Designing a nanobody against a HicA family toxin

A glutamate projects from a helix of the target, its negative charge beside a patch of leucine, valine and isoleucine. The target is a HicA family toxin, or possibly one domain of it, from a type II toxin-antitoxin system in Chloroflexota. All structures here are predictions, and every change in binding is a computer model's estimate, with nothing measured.

The target sequence: MPANIEIFNMPRRYTPREVERIVRRLGWEFSHQTGSHVIYTKPGFSHVVIPESRSQVRVGTLASVCRQLGVTRFEFDKIALEVL

The starting nanobody: QVQLQESGGGLVQAGGSLRLSCAASGSSGIIFIMGWYRQAPGKEREFVATIDFFGSTDYADSVKGRFTISRDNAKNTVYLQMNSLKPEDTAVYYCAVSFRIRRRSPDDFDYWGQGTQVTVSS

Structure prediction before any mutation:
Amino acid sequence: MPANIEIFNMPRRYTPREVERIVRRLGWEFSHQTGSHVIYTKPGFSHVVIPESRSQVRVGTLASVCRQLGVTRFEFDKIALEVL
Amino acid sequence: QVQLQESGGGLVQAGGSLRLSCAASGSSGIIFIMGWYRQAPGKEREFVATIDFFGSTDYADSVKGRFTISRDNAKNTVYLQMNSLKPEDTAVYYCAVSFRIRRRSPDDFDYWGQGTQVTVSS
Repeated sequence: MPANIEIFNMPRRYTPREVERIVRRLGWEFSHQTGSHVIYTKPGFSHVVIPESRSQVRVGTLASVCRQLGVTRFEFDKIALEVL
Repeated sequence: QVQLQESGGGLVQAGGSLRLSCAASGSSGIIFIMGWYRQAPGKEREFVATIDFFGSTDYADSVKGRFTISRDNAKNTVYLQMNSLKPEDTAVYYCAVSFRIRRRSPDDFDYWGQGTQVTVSS
């Protein structure tokens, strides 16, 4: 099996700072921090939970952020092109 | 679930101006695209203008330079400033919104308003 086809679709990774910038640009604001998790809020929307302790946000955590924002991963990546 | 409330329509003389507003309420998601369409009697609904969440705009050729679309993301409200109005602008104007980042296709909208009448007399 050609491994290069599978690598072609590897998703972009993000730092916690990059995720926070996107989340703020979408209208969420810092609320508080609980341990290593930073909580962002927007009236009428779900909270967004962003980890603070890693250089790159794990894939599963990024999926949770996308659900909390109400966007698909594809949409999140497109928004990042506009914001970062 | 999402309610669109349009306002600002009415009767105006040719060369005049109107400002339409449309407020979206009941949204639990980000409204990425807001837009205006219009329909004159006996004609198909036609594209007027769109604006995305980041401020990028698109206009029908027939309104470029005369109409300006803008939005207030905090209020989920879109505006259409209509200047140099012509009798040909007479139509029912519809607000439309999309929760998805989509191509700028005429049919990519999730919700539509009930419309507001704009009448331009000579």

Residues are numbered sequentially along each chain, without an antibody numbering scheme. At the start, the nanobody's CDR1 sets Ile30 against target Leu26 and Trp28, and Phe32 against target Leu26, Val71 and Ile79. In CDR2, Phe53 rests on target Leu26, while Phe54 meets target Arg25, Ile79, Glu82 and Val83. In CDR3, Arg100 forms a salt bridge with that glutamate, Glu75, and a hydrogen bond to the backbone of target Gly70; Ile101 lies against target Glu75 and Ile79. Each round makes substitutions in the baseline, the best nanobody so far, and is compared with it.

1. What happens if we change glycine 29 to leucine in CDR1 and arginine 102 to isoleucine in CDR3? The variant scores below the baseline. Gly29 only grazes target Phe45 and Arg102 has no lasting contact, yet the variant cannot be placed reliably on the target. Glycine allows backbone shapes that leucine resists, which might matter, but either substitution could be responsible.

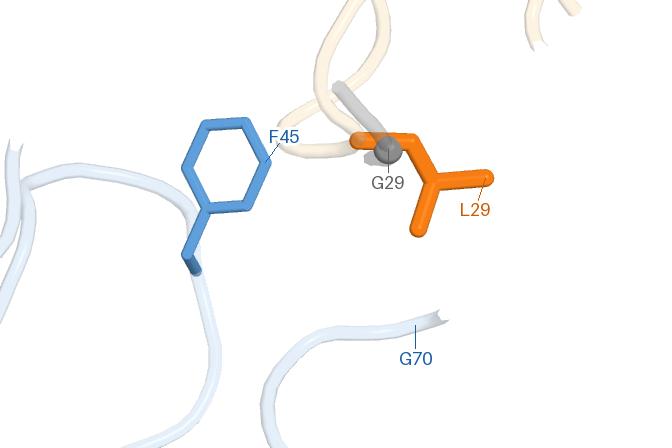
Glycine 29 to leucine near target Phe45 and Gly70, overlaid on the baseline pose, with the old side chain gray, the new one orange and target residues blue. These views use one predicted model apiece and draw its polar contacts as dashes; some don't hold up in repeat predictions, and the text doesn't count them.

2. How does isoleucine 30 to alanine fare on its own? Predicted affinity falls. Ile30 nestles against target Leu26 and Trp28, and with alanine there the binding arrangement becomes uncertain. A methyl group is probably too short to cover those nonpolar side chains, and the baseline keeps its isoleucine.

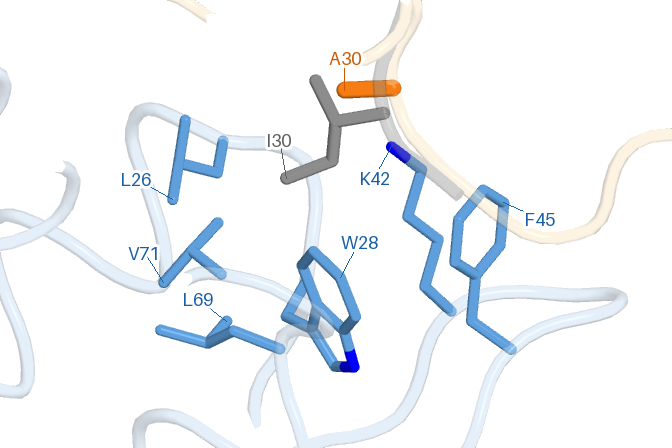
Isoleucine 30 to alanine, overlaid on the baseline pose, among target Leu26, Trp28, Lys42, Phe45, Leu69 and Val71.

3. And if we exchange one ring for another in CDR2, phenylalanine 53 to histidine? This is predicted to destabilize the complex greatly. Phe53 lies on target Leu26, whereas the histidine variant finds no dependable position. Histidine is smaller and more polar, and a leucine surface offers its ring nitrogens no hydrogen-bond partner, which may explain the loss.

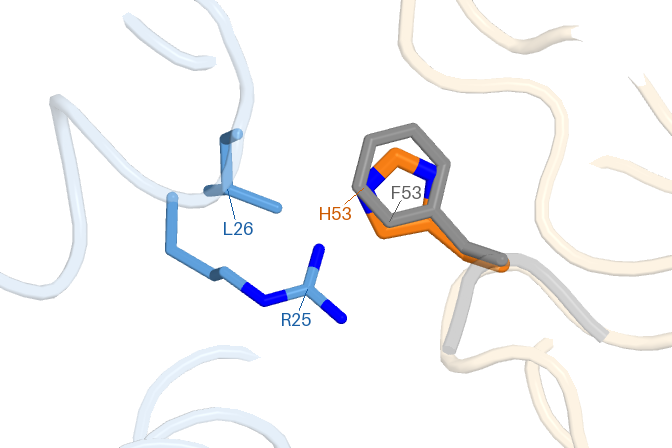
Phenylalanine 53 to histidine beside target Arg25 and Leu26, overlaid on the baseline pose.

4. What about phenylalanine 99 to histidine with arginine 102 to isoleucine, both in CDR3? The pair is computed to be favorable and becomes the baseline. Phe99 only brushes target Glu75, and His99 holds no persistent contact. Ile102, unlike the arginine, settles against target Phe74, a natural partner for a nonpolar side chain. That is a plausible source of the gain, though His99 may contribute. Since Ile102 is tolerated here, suspicion for round 1 shifts toward Leu29.

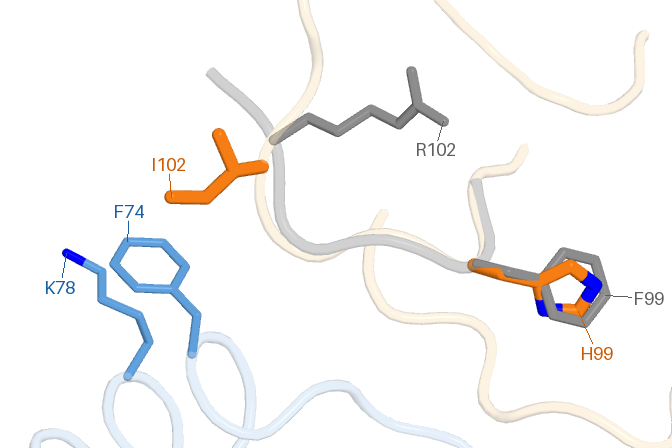
Arginine 102 to isoleucine and phenylalanine 99 to histidine, with target Phe74 and Lys78.

5. Where does serine 28 to threonine, together with proline 106 to arginine, take us? It scores far below the baseline, which stays. In CDR1, Ser28 skims target Gly44 and Phe45; in CDR3, Pro106 makes no regular contact. The variant has no trustworthy placement, and such faint contacts do not explain so large a loss.

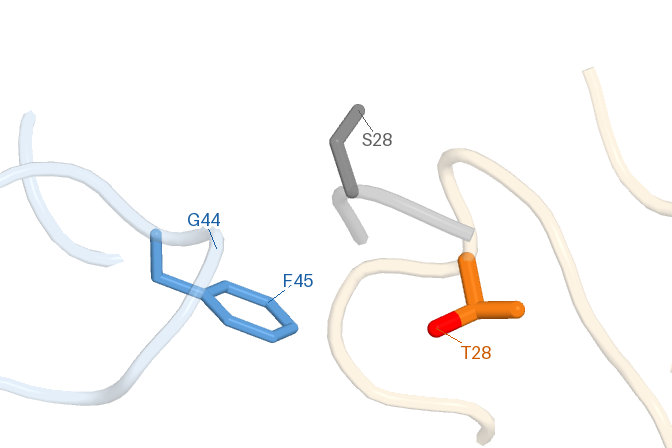
Serine 28 to threonine near target Gly44 and Phe45, overlaid on the baseline pose.

6. Suppose we change isoleucine 30 to leucine and phenylalanine 54 to leucine? Predicted affinity falls steeply. The baseline has Ile30 on target Leu26 and Trp28, and Phe54 spread across target Arg25, Ile79, Glu82 and Val83; the variant has no clear binding arrangement. Both positions stay hydrophobic, so shape probably matters, whether the branching of isoleucine, the broad face of phenylalanine or both.

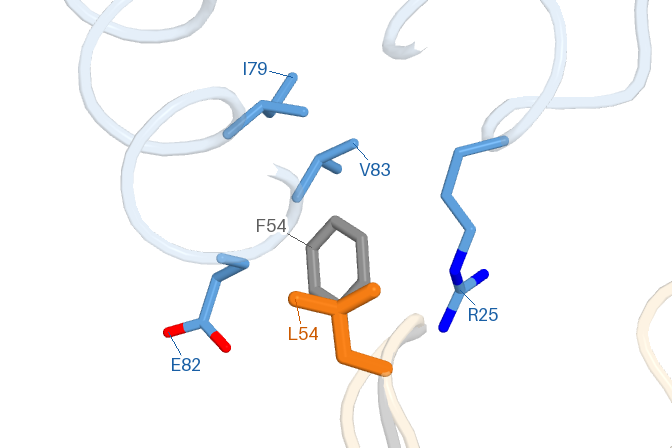
Phenylalanine 54 to leucine, overlaid on the baseline pose, with target Arg25, Ile79, Glu82 and Val83.

7. What follows from aspartate 52 to asparagine in CDR2 and histidine 99 to tryptophan in CDR3? The combination is computed to be highly unfavorable. Neither original residue keeps a steady hold on the target, yet the variant cannot be positioned with confidence. The contacts offer no explanation, although losing a charge or adding a bulky ring could disturb the nanobody's own loops.

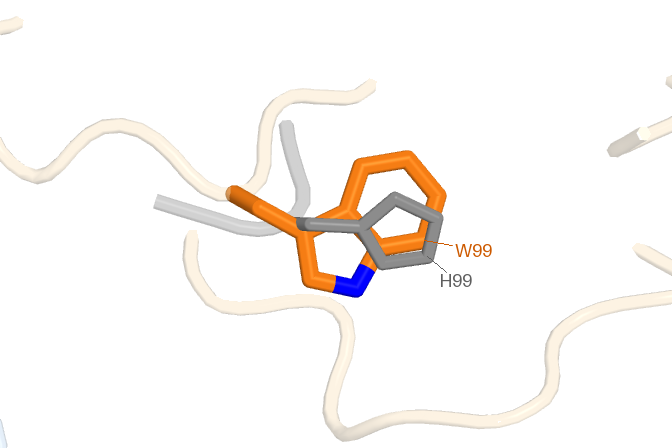
Histidine 99 to tryptophan, overlaid on the baseline pose, with no target residue near enough to draw.

8. How does the complex respond to serine 27 to threonine in CDR1 and isoleucine 101 to leucine in CDR3? Predicted affinity rises, and both substitutions are carried forward. Ser27 grazes target Phe45, while Thr27 has no consistent contact. Leu101 keeps the isoleucine's contacts with target Glu75 and Ile79, reaches target Lys78, and forms a backbone hydrogen bond to Glu75. Moving the branch point away from the backbone may let the loop sit better against this helix, though a share for Thr27 cannot be excluded.

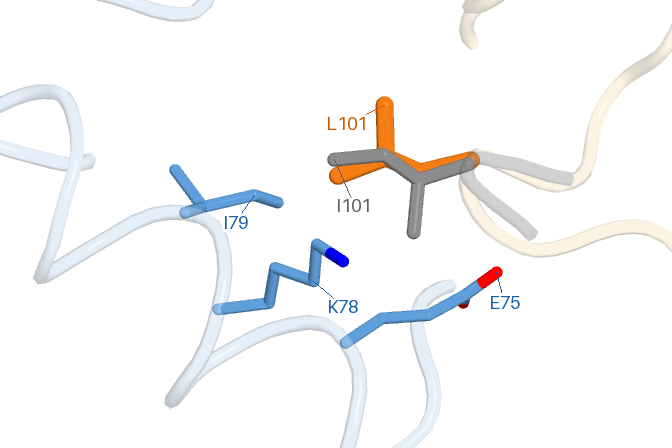
Isoleucine 101 to leucine against target Glu75, Lys78 and Ile79.

9. What does proline 106 to arginine do by itself? It is predicted to stabilize the complex, and Arg106 joins the baseline. Neither residue touches the target persistently, so contacts do not account for the gain; a change in CDR3 flexibility or charge is possible. The loss in round 5 now points toward Thr28, with the caution that the baseline has changed since then.

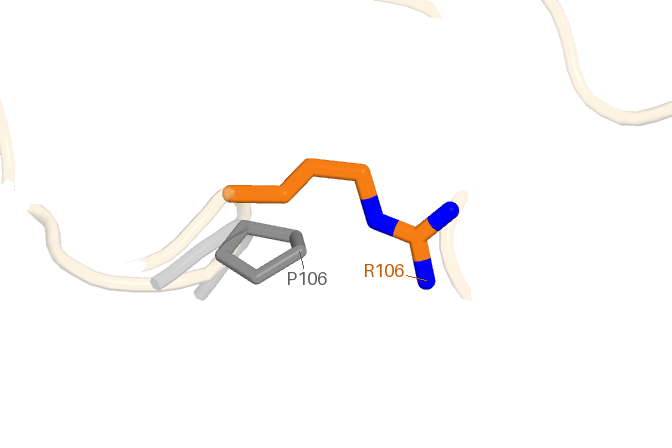
Proline 106 to arginine, with no target residue close enough to appear.

10. Now take arginine 100 to alanine and leucine 101 to lysine: what do we expect? The variant scores far below the baseline and has no reliable placement. Alanine cannot reproduce the salt bridge from Arg100 to target Glu75 or its hydrogen bond to the Gly70 backbone. Lysine, meanwhile, brings a positive charge to where Leu101 meets target Lys78 and Ile79. Either could be costly, and this round cannot separate them.

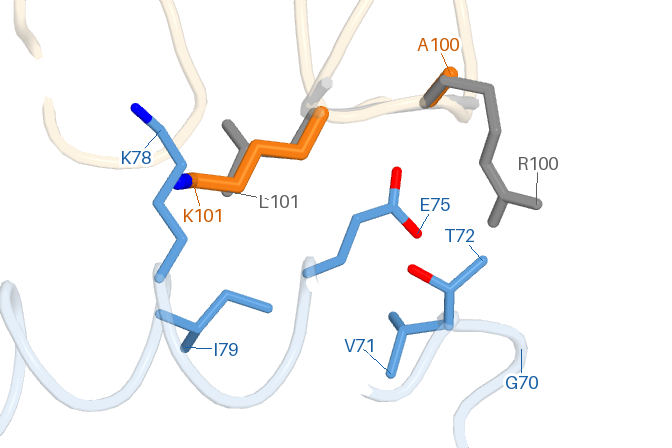
Leucine 101 to lysine and arginine 100 to alanine, overlaid on the baseline pose, with target Gly70, Val71, Thr72, Glu75, Lys78 and Ile79.

11. What comes of larger side chains, phenylalanine 53 to tryptophan and leucine 101 to tyrosine? Together they are computed to be unfavorable, so neither is kept. Trp53 stays on target Leu26 and adds a hydrogen bond to the backbone of target Arg25, Tyr101 preserves the leucine's contacts, and the nanobody's Phe54 picks up target Leu26 and Val83. But Arg100 loses its hold on target Glu75 and Gly70. The added bulk may shift the nanobody enough to trade away a valuable polar anchor.

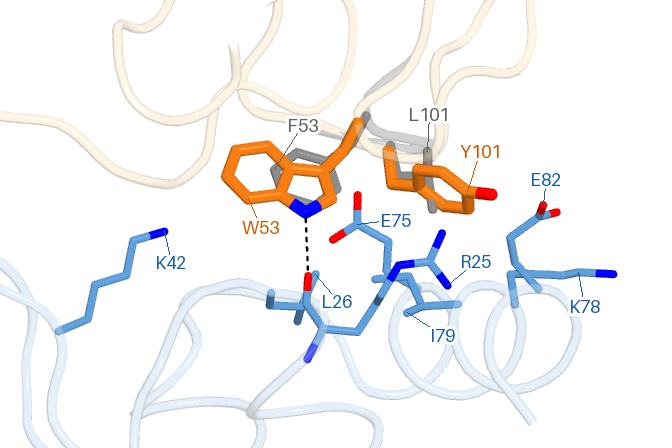
Leucine 101 to tyrosine and phenylalanine 53 to tryptophan, with target Arg25, Leu26, Lys42, Glu75, Lys78, Ile79 and Glu82.

12. And a larger ring in CDR1, phenylalanine 32 to tryptophan? Predicted affinity falls sharply. Trp32 meets the same target residues as Phe32, namely Leu26, Val71 and Ile79, and the nanobody's Phe54 gains target Val83. Once again, however, Arg100 loses its salt bridge to Glu75 and its hydrogen bond to Gly70. A single substitution can thus keep its own contacts while upsetting another loop's, probably because the space is too tight for it.

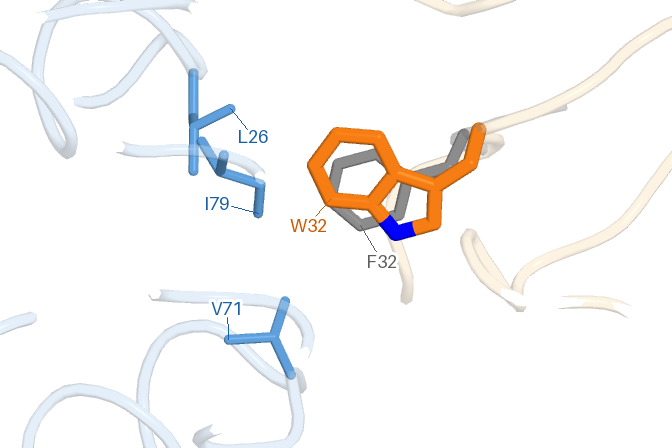
Phenylalanine 32 to tryptophan among target Leu26, Val71 and Ile79.

13. What if we pair glycine 29 to isoleucine with leucine 101 to serine? This is predicted to destabilize the complex severely, and the binding arrangement becomes uncertain. Serine is too small and polar to replace the packing of Leu101 along target Glu75, Lys78 and Ile79. Gly29 has only a glancing contact with target Phe45, but this is another loss involving a branched side chain there, so both substitutions are suspect.

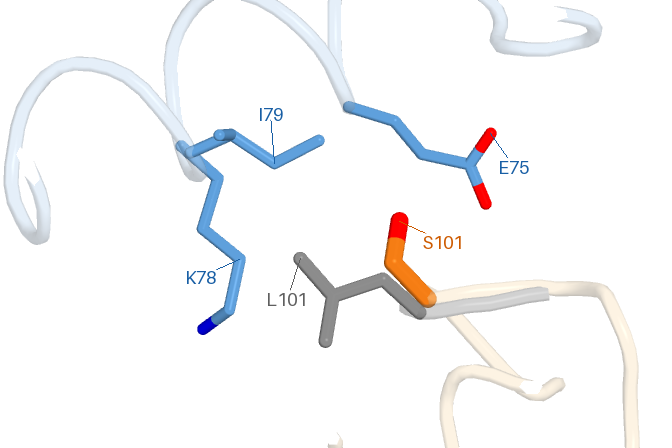
Leucine 101 to serine by target Glu75, Lys78 and Ile79, overlaid on the baseline pose.

14. How do phenylalanine 54 to aspartate and arginine 100 to alanine fare together? They score far below the baseline, with no dependable placement. Phe54 covers target Arg25, Ile79 and Glu82, and an aspartate would put a negative charge near both a nonpolar side chain and another acid. Alanine again removes the link to target Glu75 and Gly70. Both are plausible costs, with unknown shares.

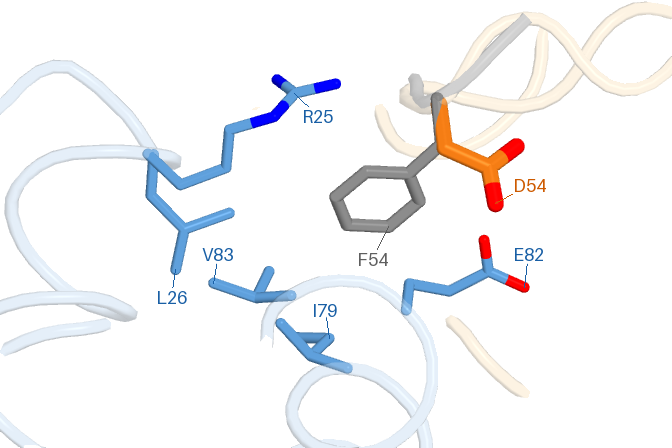
Phenylalanine 54 to aspartate, overlaid on the baseline pose, with target Arg25, Leu26, Ile79, Glu82 and Val83.

15. What is the effect of serine 28 to glutamine with phenylalanine 53 to asparagine? Predicted affinity falls a long way, and the variant cannot be located reliably on the target. Ser28 is only lightly in touch with target Phe45, whereas Phe53 rests on Leu26. A small polar amide would suit that leucine poorly, echoing the histidine result, but Gln28 may also contribute.

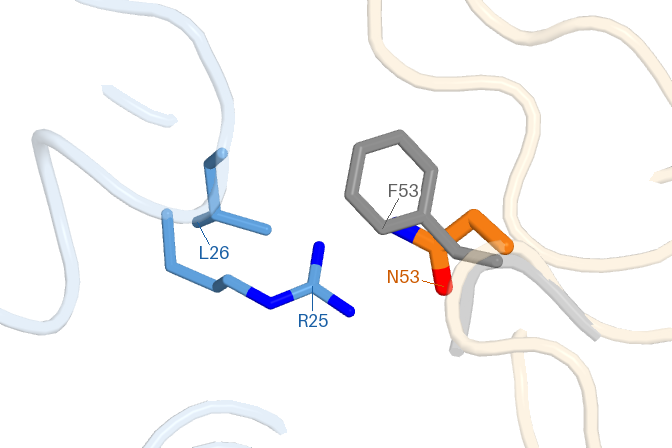
Phenylalanine 53 to asparagine near target Arg25 and Leu26, overlaid on the baseline pose.

16. Then what about a nonpolar replacement, phenylalanine 53 to leucine? It is computed to be strongly unfavorable. Leu53 scarcely reaches target Leu26, and the effect spreads: the nanobody's Phe32 loses Leu26 too, Leu101 loses target Ile79, and Ile102 loses a backbone hydrogen bond it makes to target Glu75 in the baseline. The phenyl ring seems to help seat the whole interface, a job for which hydrophobicity alone is not enough.

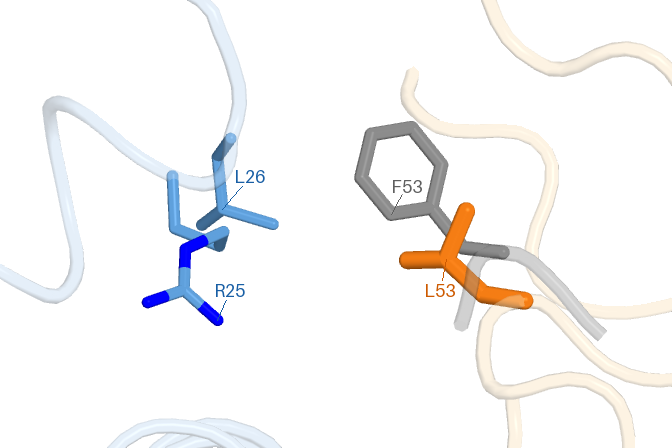
Phenylalanine 53 to leucine beside target Arg25 and Leu26.

17. Within CDR1, what do serine 28 to valine and phenylalanine 32 to leucine give? The result scores far below the baseline and lacks a clear binding arrangement. Leucine may underfill the space Phe32 occupies among target Leu26, Val71 and Ile79. Ser28 only skirts target Phe45, but every variant replacing it has fared badly, always alongside another substitution, so the blame remains open.

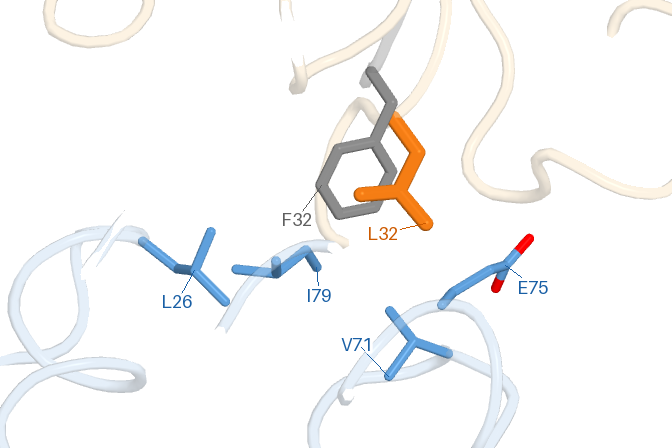
Phenylalanine 32 to leucine, overlaid on the baseline pose, with target Leu26, Val71, Glu75 and Ile79.

18. What difference does one hydroxyl make, in phenylalanine 32 to tyrosine? It is predicted to destabilize the complex greatly, leaving no convincing placement. Phe32 is surrounded by target Leu26, Val71 and Ile79, whose side chains cannot hydrogen-bond to a hydroxyl. Taken with the tryptophan and leucine variants, this suggests a snug, nonpolar space that fits phenylalanine closely.

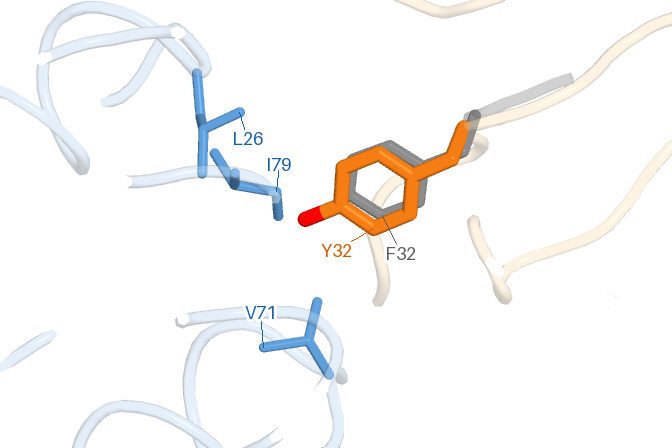
Phenylalanine 32 to tyrosine, overlaid on the baseline pose, among target Leu26, Val71 and Ile79.

The best design overall is the baseline from round 9: QVQLQESGGGLVQAGGSLRLSCAASGTSGIIFIMGWYRQAPGKEREFVATIDFFGSTDYADSVKGRFTISRDNAKNTVYLQMNSLKPEDTAVYYCAVSHRLIRRSRDDFDYWGQGTQVTVSS

It carries serine 27 to threonine, phenylalanine 99 to histidine, isoleucine 101 to leucine, arginine 102 to isoleucine and proline 106 to arginine. It scores far above the starting nanobody, and its interface is predicted with confidence.

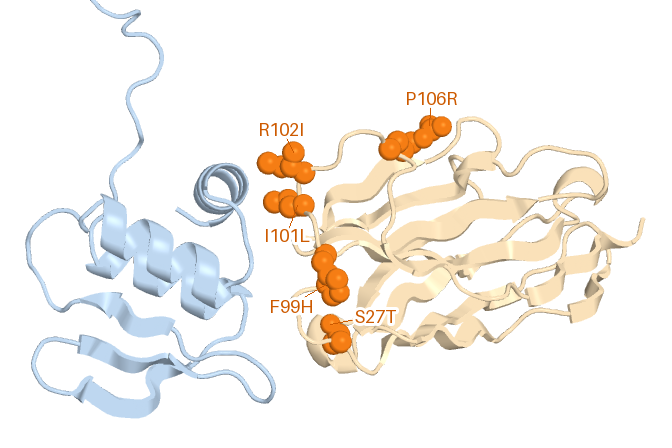
The whole final complex, with the target pale blue, the nanobody pale orange and side chains that differ from the start as orange spheres.

So what does this target want from a binder? The predictions favor closely fitting nonpolar side chains around target Leu26 and Ile79: isoleucine at nanobody position 30 and phenylalanine at 32, 53 and 54. Single substitutions support the first three, while the case for Phe54 rests on its contacts and on paired substitutions. Around target Glu75, they favor Arg100 for its salt bridge and its hydrogen bond to Gly70, followed by Leu101 and Ile102, which hydrogen-bond to Glu75 through their backbones and between them cover target Phe74, Lys78 and Ile79. Arg106 helps for reasons the contacts do not reveal.

The predictions argue against shrinking the nonpolar anchors, making them polar, or adding bulk that pulls Arg100 from its partners. They also suggest caution with the nanobody's small Ser28 and Gly29, although neither is tested alone.